# Side-chain swaps in a minibinder against a putative transcriptional regulator

Our target is a putative transcriptional regulator: MNEERYRPRYVIHVAAELIGVKTHTLRYYERSGLVKPQRSSGNIRLYSESDIETLRRVRSLMEDLGVNLAGVEVITNMLLKMNDLIKENEKLRAQLTRLQEGNL

Our starting minibinder: MSPRDRREVRRKERRADRVNRRVQRLLAAGDLRAALANAMTKQALLIELVEVKGPDATEPLKEAAKTLEQVLDAIEEARRRRQ

Structure prediction before any mutation:
Amino acid sequence: MNEERYRPRYVIHVAAELIGVKTHTLRYYERSGLVKPQRSSGNIRLYSESDIETLRRVRSLMEDLGVNLAGVEVITNMLLKMNDLIKENEKLRAQLTRLQEGNL
Amino acid sequence: MSPRDRREVRRKERRADRVNRRVQRLLAAGDLRAALANAMTKQALLIELVEVKGPDATEPLKEAAKTLEQVLDAIEEARRRRQ
Repeated sequence: MNEERYRPRYVIHVAAELIGVKTHTLRYYERSGLVKPQRSSGNIRLYSESDIETLRRVRSLMEDLGVNLAGVEVITNMLLKMNDLIKENEKLRAQLTRLQEGNL
Repeated sequence: MSPRDRREVRRKERRADRVNRRVQRLLAAGDLRAALANAMTKQALLIELVEVKGPDATEPLKEAAKTLEQVLDAIEEARRRRQ
């Protein structure tokens, strides 16, 4: 179910329409490291639903709030680091709980 | 934890609470850029708490994540209304 969000689906001109930008803007976002779409066997960019969601956020930050590329990278990295820390803490909590229960 | 570590944790927690109240006021006022800046400050403060509190920082981290996502959702909603 979550895997469907990551399935490559959209070629660049469809993705550009769904996001509301021009195709050259999507190429710029890719060159800048903000998105890494999968490639088909013919080397065609394919965007997932997750990519579309991410790129709509990038567009809003850059066009509506005037956040520059560096600022978007900071925000993206903070979200990623936060998720990693939450996952690591949940693993540690689970390990501590098992030790306290005295596993047989 | 040492007594110095406990004071530092309490100071960061109080600061995170003040910043959170500011985020909520800024969201209500529609100042999305300022709300975003303050939500990022709250998250940075709580990430630092992980180094001292370890697993005890999990719930504050989740709460900070929700705050940042709340602001990002508000930014996307404001964009949709202009379109």

Every structure and outcome here is computed rather than measured, so experiments might disagree.

## Round 1

We begin with two binder swaps, E69->N and R79->Y. E69 has no steady partner, while R79 rests on target S60 and D64, near the positive R59. The variant is predicted to bind the target better, and becomes the running best.

N69 hydrogen-bonds to target R57. Y79 lies across target R59, S60, E63 and D64, hydrogen-bonding to E63. The new bonds or reduced repulsion may help, but we cannot separate the swaps.

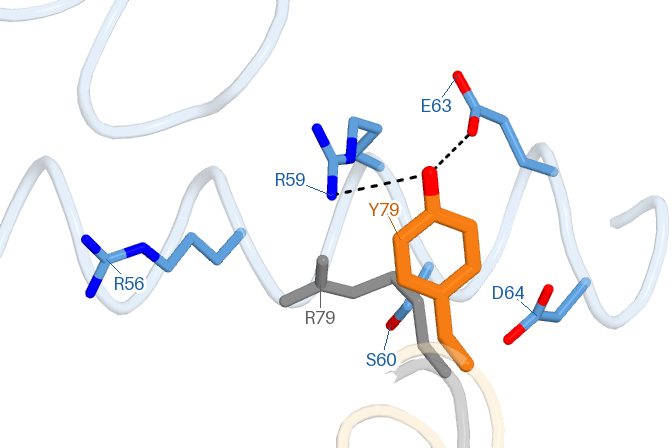
R79->Y, old side chain gray and new orange, with target R59, S60, E63 and D64 in blue. Dashes in these pictures mark polar contacts in a single prediction; the description keeps to bonds found in a majority of the models.

## Round 2

Next come L68->E and L72->D, on helix 3. L68 touches target L79, and L72 touches target R57, L61, I75 and L79. In this binder, the pair sharply reduces predicted binding. No reliable pose emerges; charges probably sit badly on this largely greasy surface.

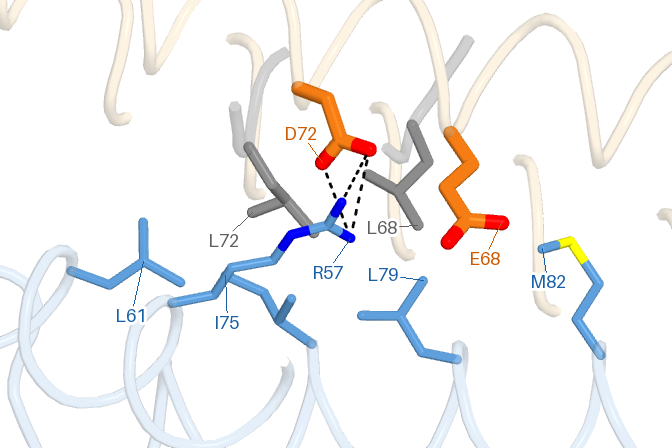
L68->E and L72->D beside target R57, L61, I75 and L79.

## Round 3

Now take P55->V with Y79->R. P55 meets target L92 and R93, and Y79 covers the patch around target E63. Following these swaps, we expect this binder to hold the target less tightly. Its placement is uncertain, so contacts cannot tell us why.

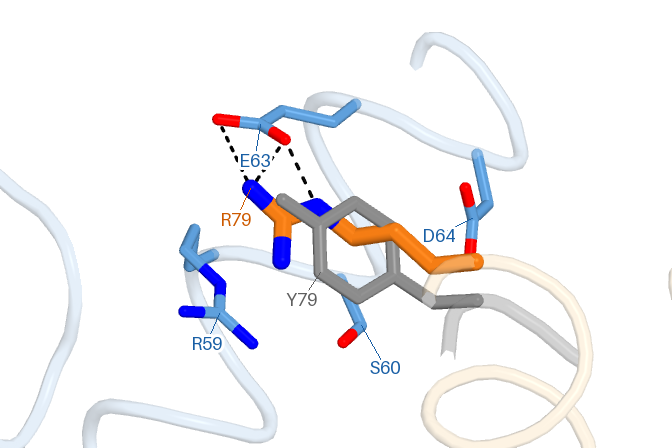
Y79->R beside target R59, S60, E63 and D64.

## Round 4

Here is a single swap, L61->F. The binder's leucine nestles against target M82, L85 and I86. The variant probably binds far less strongly, the prediction says. It finds no convincing pose, perhaps because a rigid ring cannot fit the leucine's space.

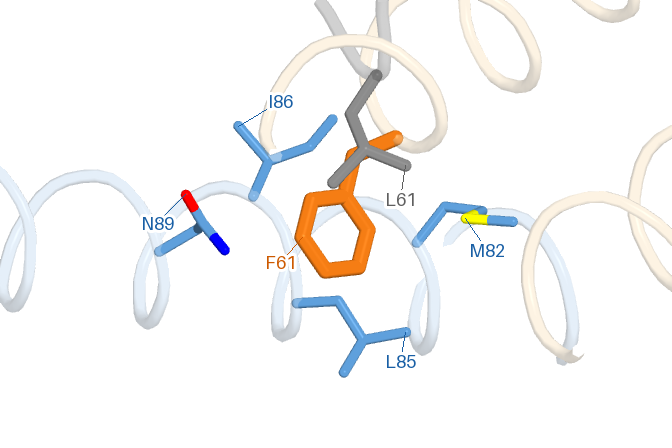
L61->F beside target M82, L85, I86 and N89.

## Round 5

We move to helix 2 for Q43->S. The glutamine touches target M78 and M82 and hydrogen-bonds to the M78 backbone. Q43->S versus the running best: much stronger, as modelled. We carry it forward.

Serine gives up that bond but still touches both methionines. Binder M40 now reaches target V74, and the P55 backbone bonds to target R93. A smaller residue may let the helices settle together, which could outweigh a lost hydrogen bond.

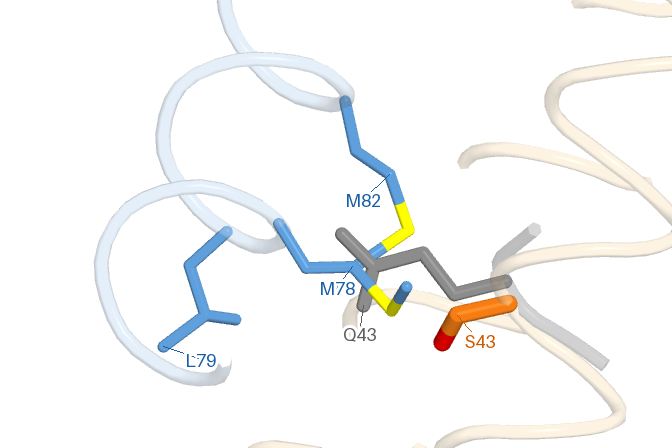
Q43->S beside target M78, L79 and M82.

## Round 6

Consider D56->L with L61->F. D56 only grazes target R93, while L61 sits on target M82, L85 and I86. This variant is computed to bind the target far worse.

L56 reaches target L92 and L96, but F61 keeps only L85, and binder S43 and I47 lose contacts too. The ring plausibly wedges the helices apart.

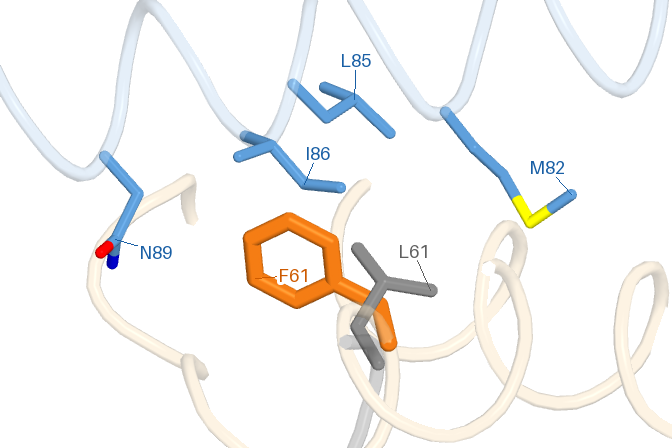
L61->F with target M82, L85, I86 and N89.

## Round 7

This time L61->F comes with R33->V. L61 has the same partners, and R33 leans on target L65, hydrogen-bonding to its backbone. In this binder, the swaps greatly reduce modelled binding. No pose is dependable, and since L61->F alone is so costly, we learn little about position 33.

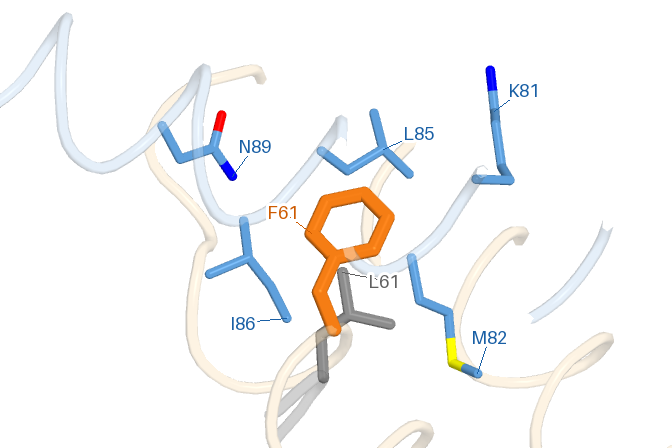
L61->F, overlaid on the earlier design's pose, near target M82, L85 and I86.

## Round 8

A44->T changes an alanine that just brushes target M78. Following the swap, this binder is expected to bind about as tightly as the running best, so we keep alanine. Threonine also just brushes M78, suggesting a peripheral position with some spare room.

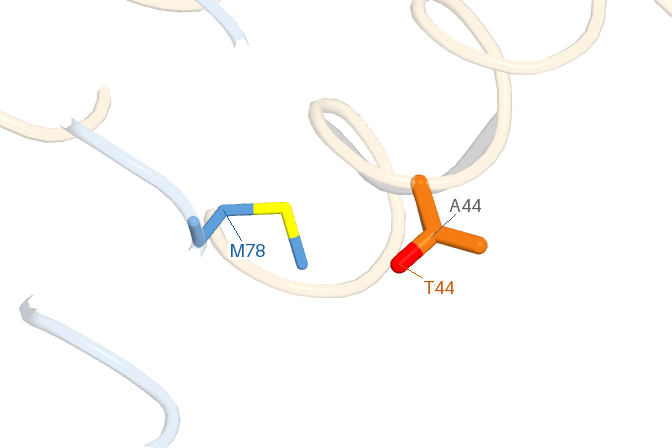
A44->T beside target M78.

## Round 9

What about L46->V with Y79->R? L46 has no lasting target contact, while Y79 hydrogen-bonds to target R59 and E63. By prediction, the variant probably binds about as strongly, and the running best stays.

V46 finds no partner either. R79 forms salt bridges with target E63 and D64, which may offset the lost tyrosine contacts and the repulsion from R59.

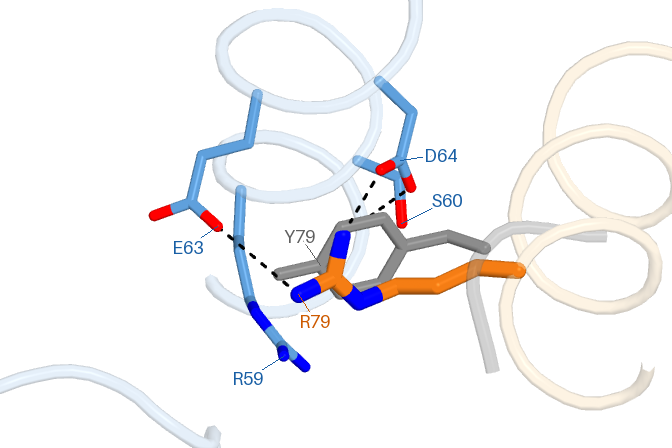
Y79->R with target R59, S60, E63 and D64.

## Round 10

We revisit P55->V and Y79->R, now with S43 in place. P55 touches target R93, and Y79 bonds to target R59 and E63. This pair versus the running best: roughly equivalent in the prediction, and not retained.

V55 meets target N89 and L92 and preserves the backbone bond to R93, while R79 makes its salt bridges. These same swaps hurt in round 3, so S43 may make the interface more forgiving.

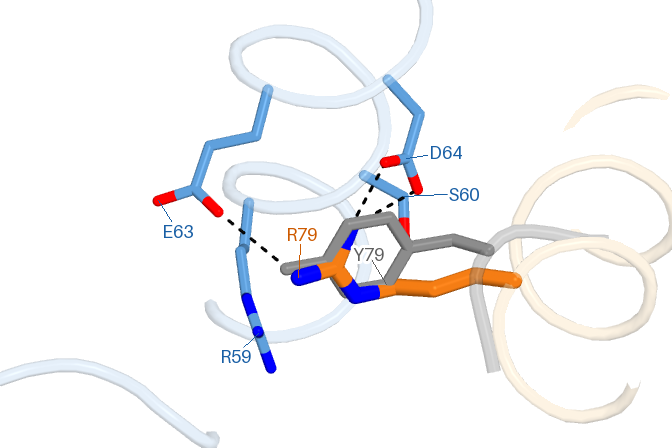
Y79->R near target R59, S60, E63 and D64.

## Round 11

Now for K62->H and N69->R. K62 touches target I86 and forms a salt bridge with E90; N69 bonds to target R57. The variant is predicted to bind the target much worse.

H62 loses the bridge and hardly reaches I86. R69 touches target L79 but brings positive charge close to R57. Either electrostatic change could be responsible.

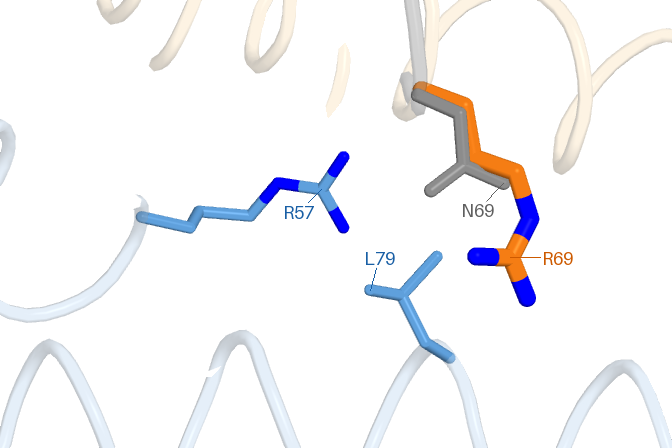
N69->R beside target R57 and L79.

## Round 12

Take M40->F with P55->A. M40 lies on target V74, I75 and M78, and P55 on target R93. In this binder, the combination reduces computed binding.

F40 keeps the same partners, while A55 retains only the backbone bond to R93. Ring shape or the loss of proline might matter, but the contacts don't settle it.

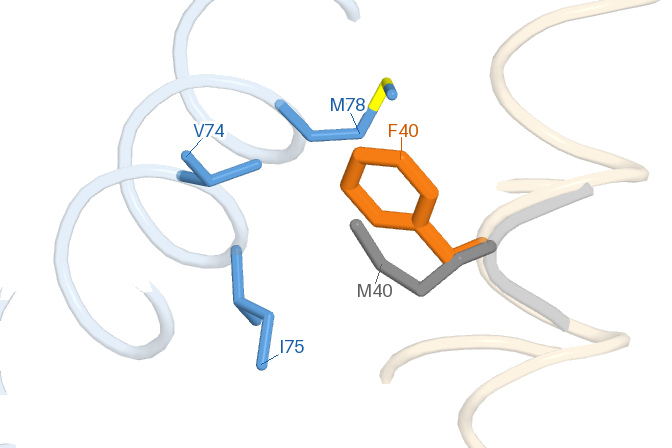
M40->F beside target V74, I75 and M78.

## Round 13

Next are I47->K and G54->L. I47 rests against target K81, M82 and L85, and G54, in a loop, skims target N89. Following these swaps, we expect this binder to bind far less tightly.

We get no trustworthy pose. Lysine may repel target K81 and spoil hydrophobic packing, or leucine may strain a turn that suits glycine.

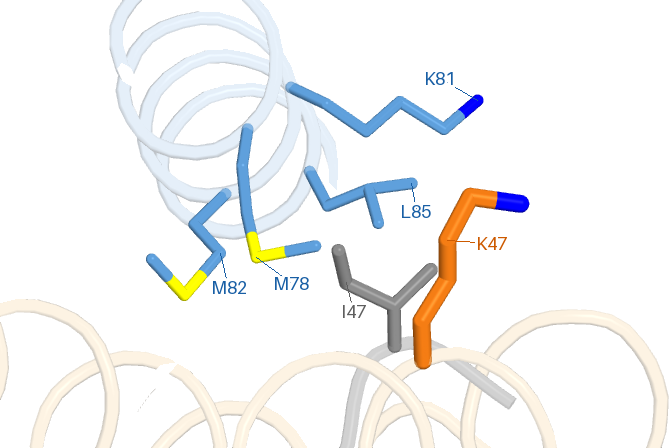
I47->K, overlaid on the earlier design's pose, near target K81, M82 and L85.

## Round 14

Here R33->V joins L72->G. R33 holds target L65, and L72 contacts target R57, L61 and I75. The variant probably binds much less strongly, as modelled. Its position on the target is unclear, but glycine would presumably leave a cavity, and valine's side chain cannot replace arginine's hydrogen bond.

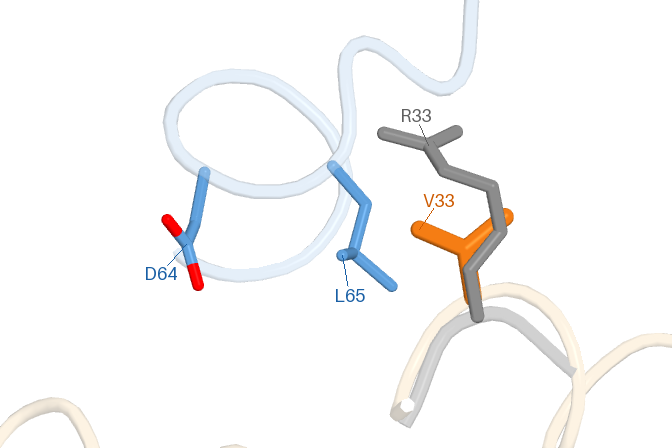
R33->V, overlaid on the earlier design's pose, near target D64 and L65.

## Round 15

L49->V trims a helix 2 residue with no steady target partner. L49->V versus the running best: predicted to be about equivalent, so leucine stays. Valine makes no lasting contact either, and a new salt bridge from binder E51 to target K81 brings no evident gain.

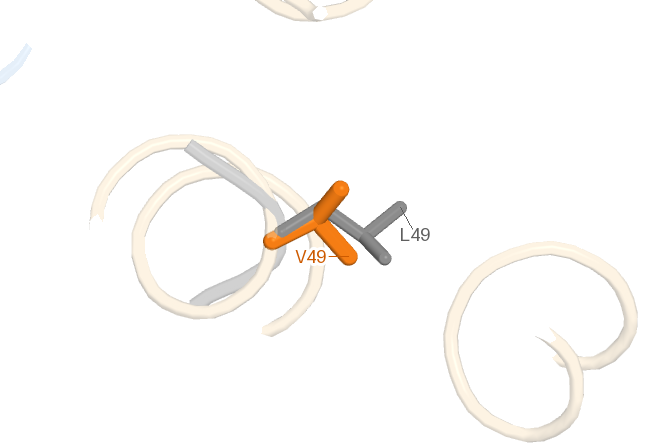
L49->V, with no target residue close enough to draw.

## Round 16

We now pair L61->F with E76->F. L61 occupies its spot on target M82, L85 and I86, and E76 touches target R56. This variant is computed to bind the target far worse, without a reliable pose. The ring at 61 could account for that, leaving F76 hard to judge.

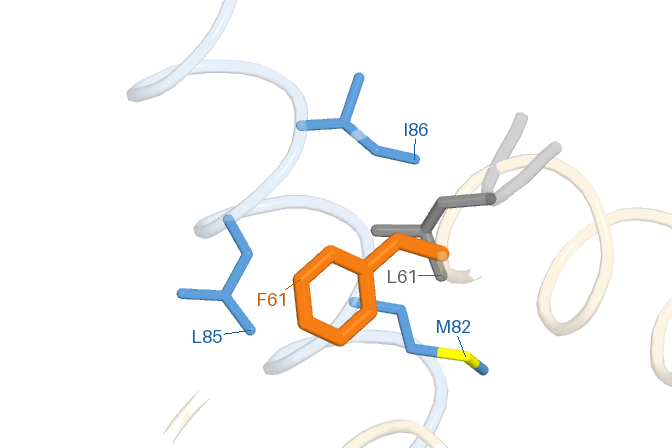
L61->F near target M82, L85 and I86.

## Round 17

Consider T58->H with L72->W. T58 hydrogen-bonds to target N89, and L72 sits against target R57, L61 and I75. In this binder, the swaps severely reduce predicted binding. With no clear pose, we can only suspect crowding by tryptophan or loss of the threonine's bond.

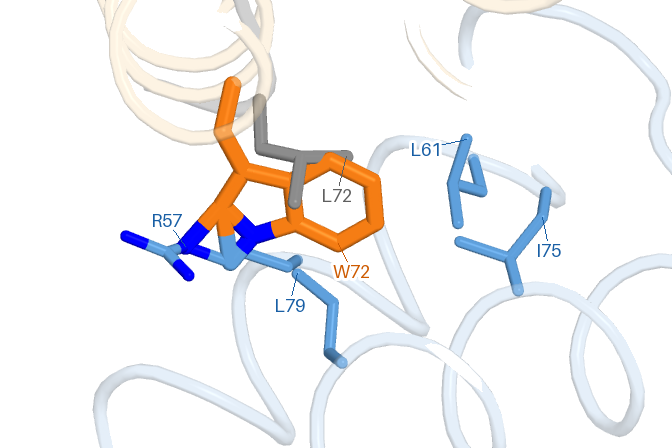
L72->W beside target R57, L61, I75 and L79.

## Round 18

Now E76->V accompanies Y79->R. E76 rests on target R56, and Y79 bonds to target R59 and E63. Following these swaps, this binder is expected to bind more tightly, and becomes the running best.

V76 lies against target R56 and R57, while R79 bridges to target E63 and D64. Pairs containing Y79->R come out level in rounds 9 and 10, hinting that valine helps by meeting the arginines' hydrocarbon stems, though we never see it alone.

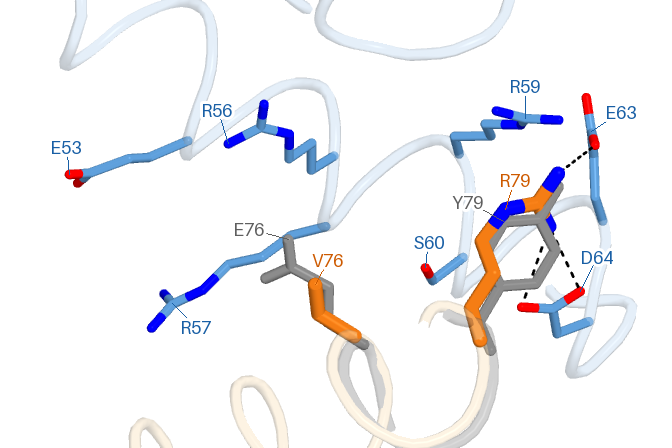
E76->V and Y79->R beside target R56, R57, R59, E63 and D64.

## Round 19

L72->Y replaces the leucine touching target R57, L61 and I75. The variant probably binds far less strongly, according to the prediction. No convincing pose appears; tyrosine is likely too bulky or too polar for this site.

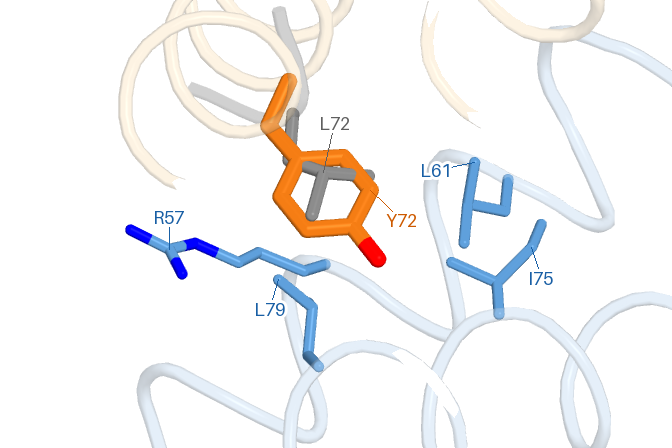
L72->Y beside target R57, L61, I75 and L79.

## What this target wants

Our overall best comes from round 18 and is predicted to bind far better than the start. It carries Q43->S, E69->N and E76->V, with arginine back at 79: MSPRDRREVRRKERRADRVNRRVQRLLAAGDLRAALANAMTKSALLIELVEVKGPDATEPLKEAAKTLNQVLDAIVEARRRRQ

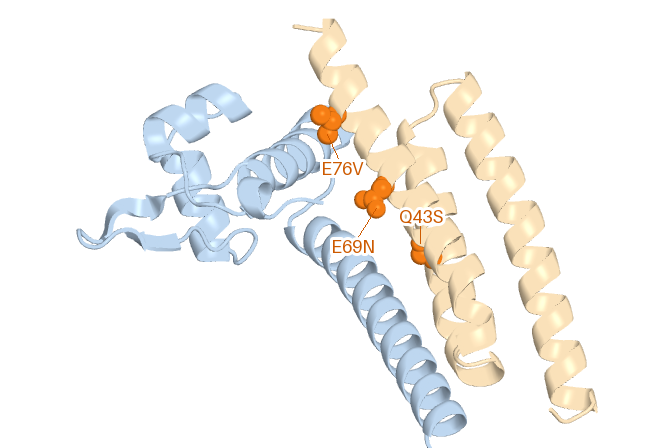
The final complex, target pale blue and binder pale orange, with side chains that differ from the start as orange spheres.

The predictions favor a closely fitted hydrophobic core: binder M40, I47, L61, L68 and L72, against target L61 and the helix face from V74 to I86. Keep leucine at binder positions 61 and 72, where single aromatic swaps are very costly, and choose small serine over glutamine at 43.

Around that core, they favor matched polar partners, though the evidence comes from paired swaps and modelled contacts. Binder R33 bonds to the target's L65 backbone, T58 to target N89, and N69 to target R57. Binder K62 pairs with target E90, and R79 and R82 with the target's acidic E63 and D64 patch. Tyrosine also serves at 79, and valine appears to suit 76.

Modest changes at binder 44, 46 and 49 seem to matter little. What the predictions suggest avoiding is charge, cavities or large rings in the core, and positive side chains facing target R57 or K81.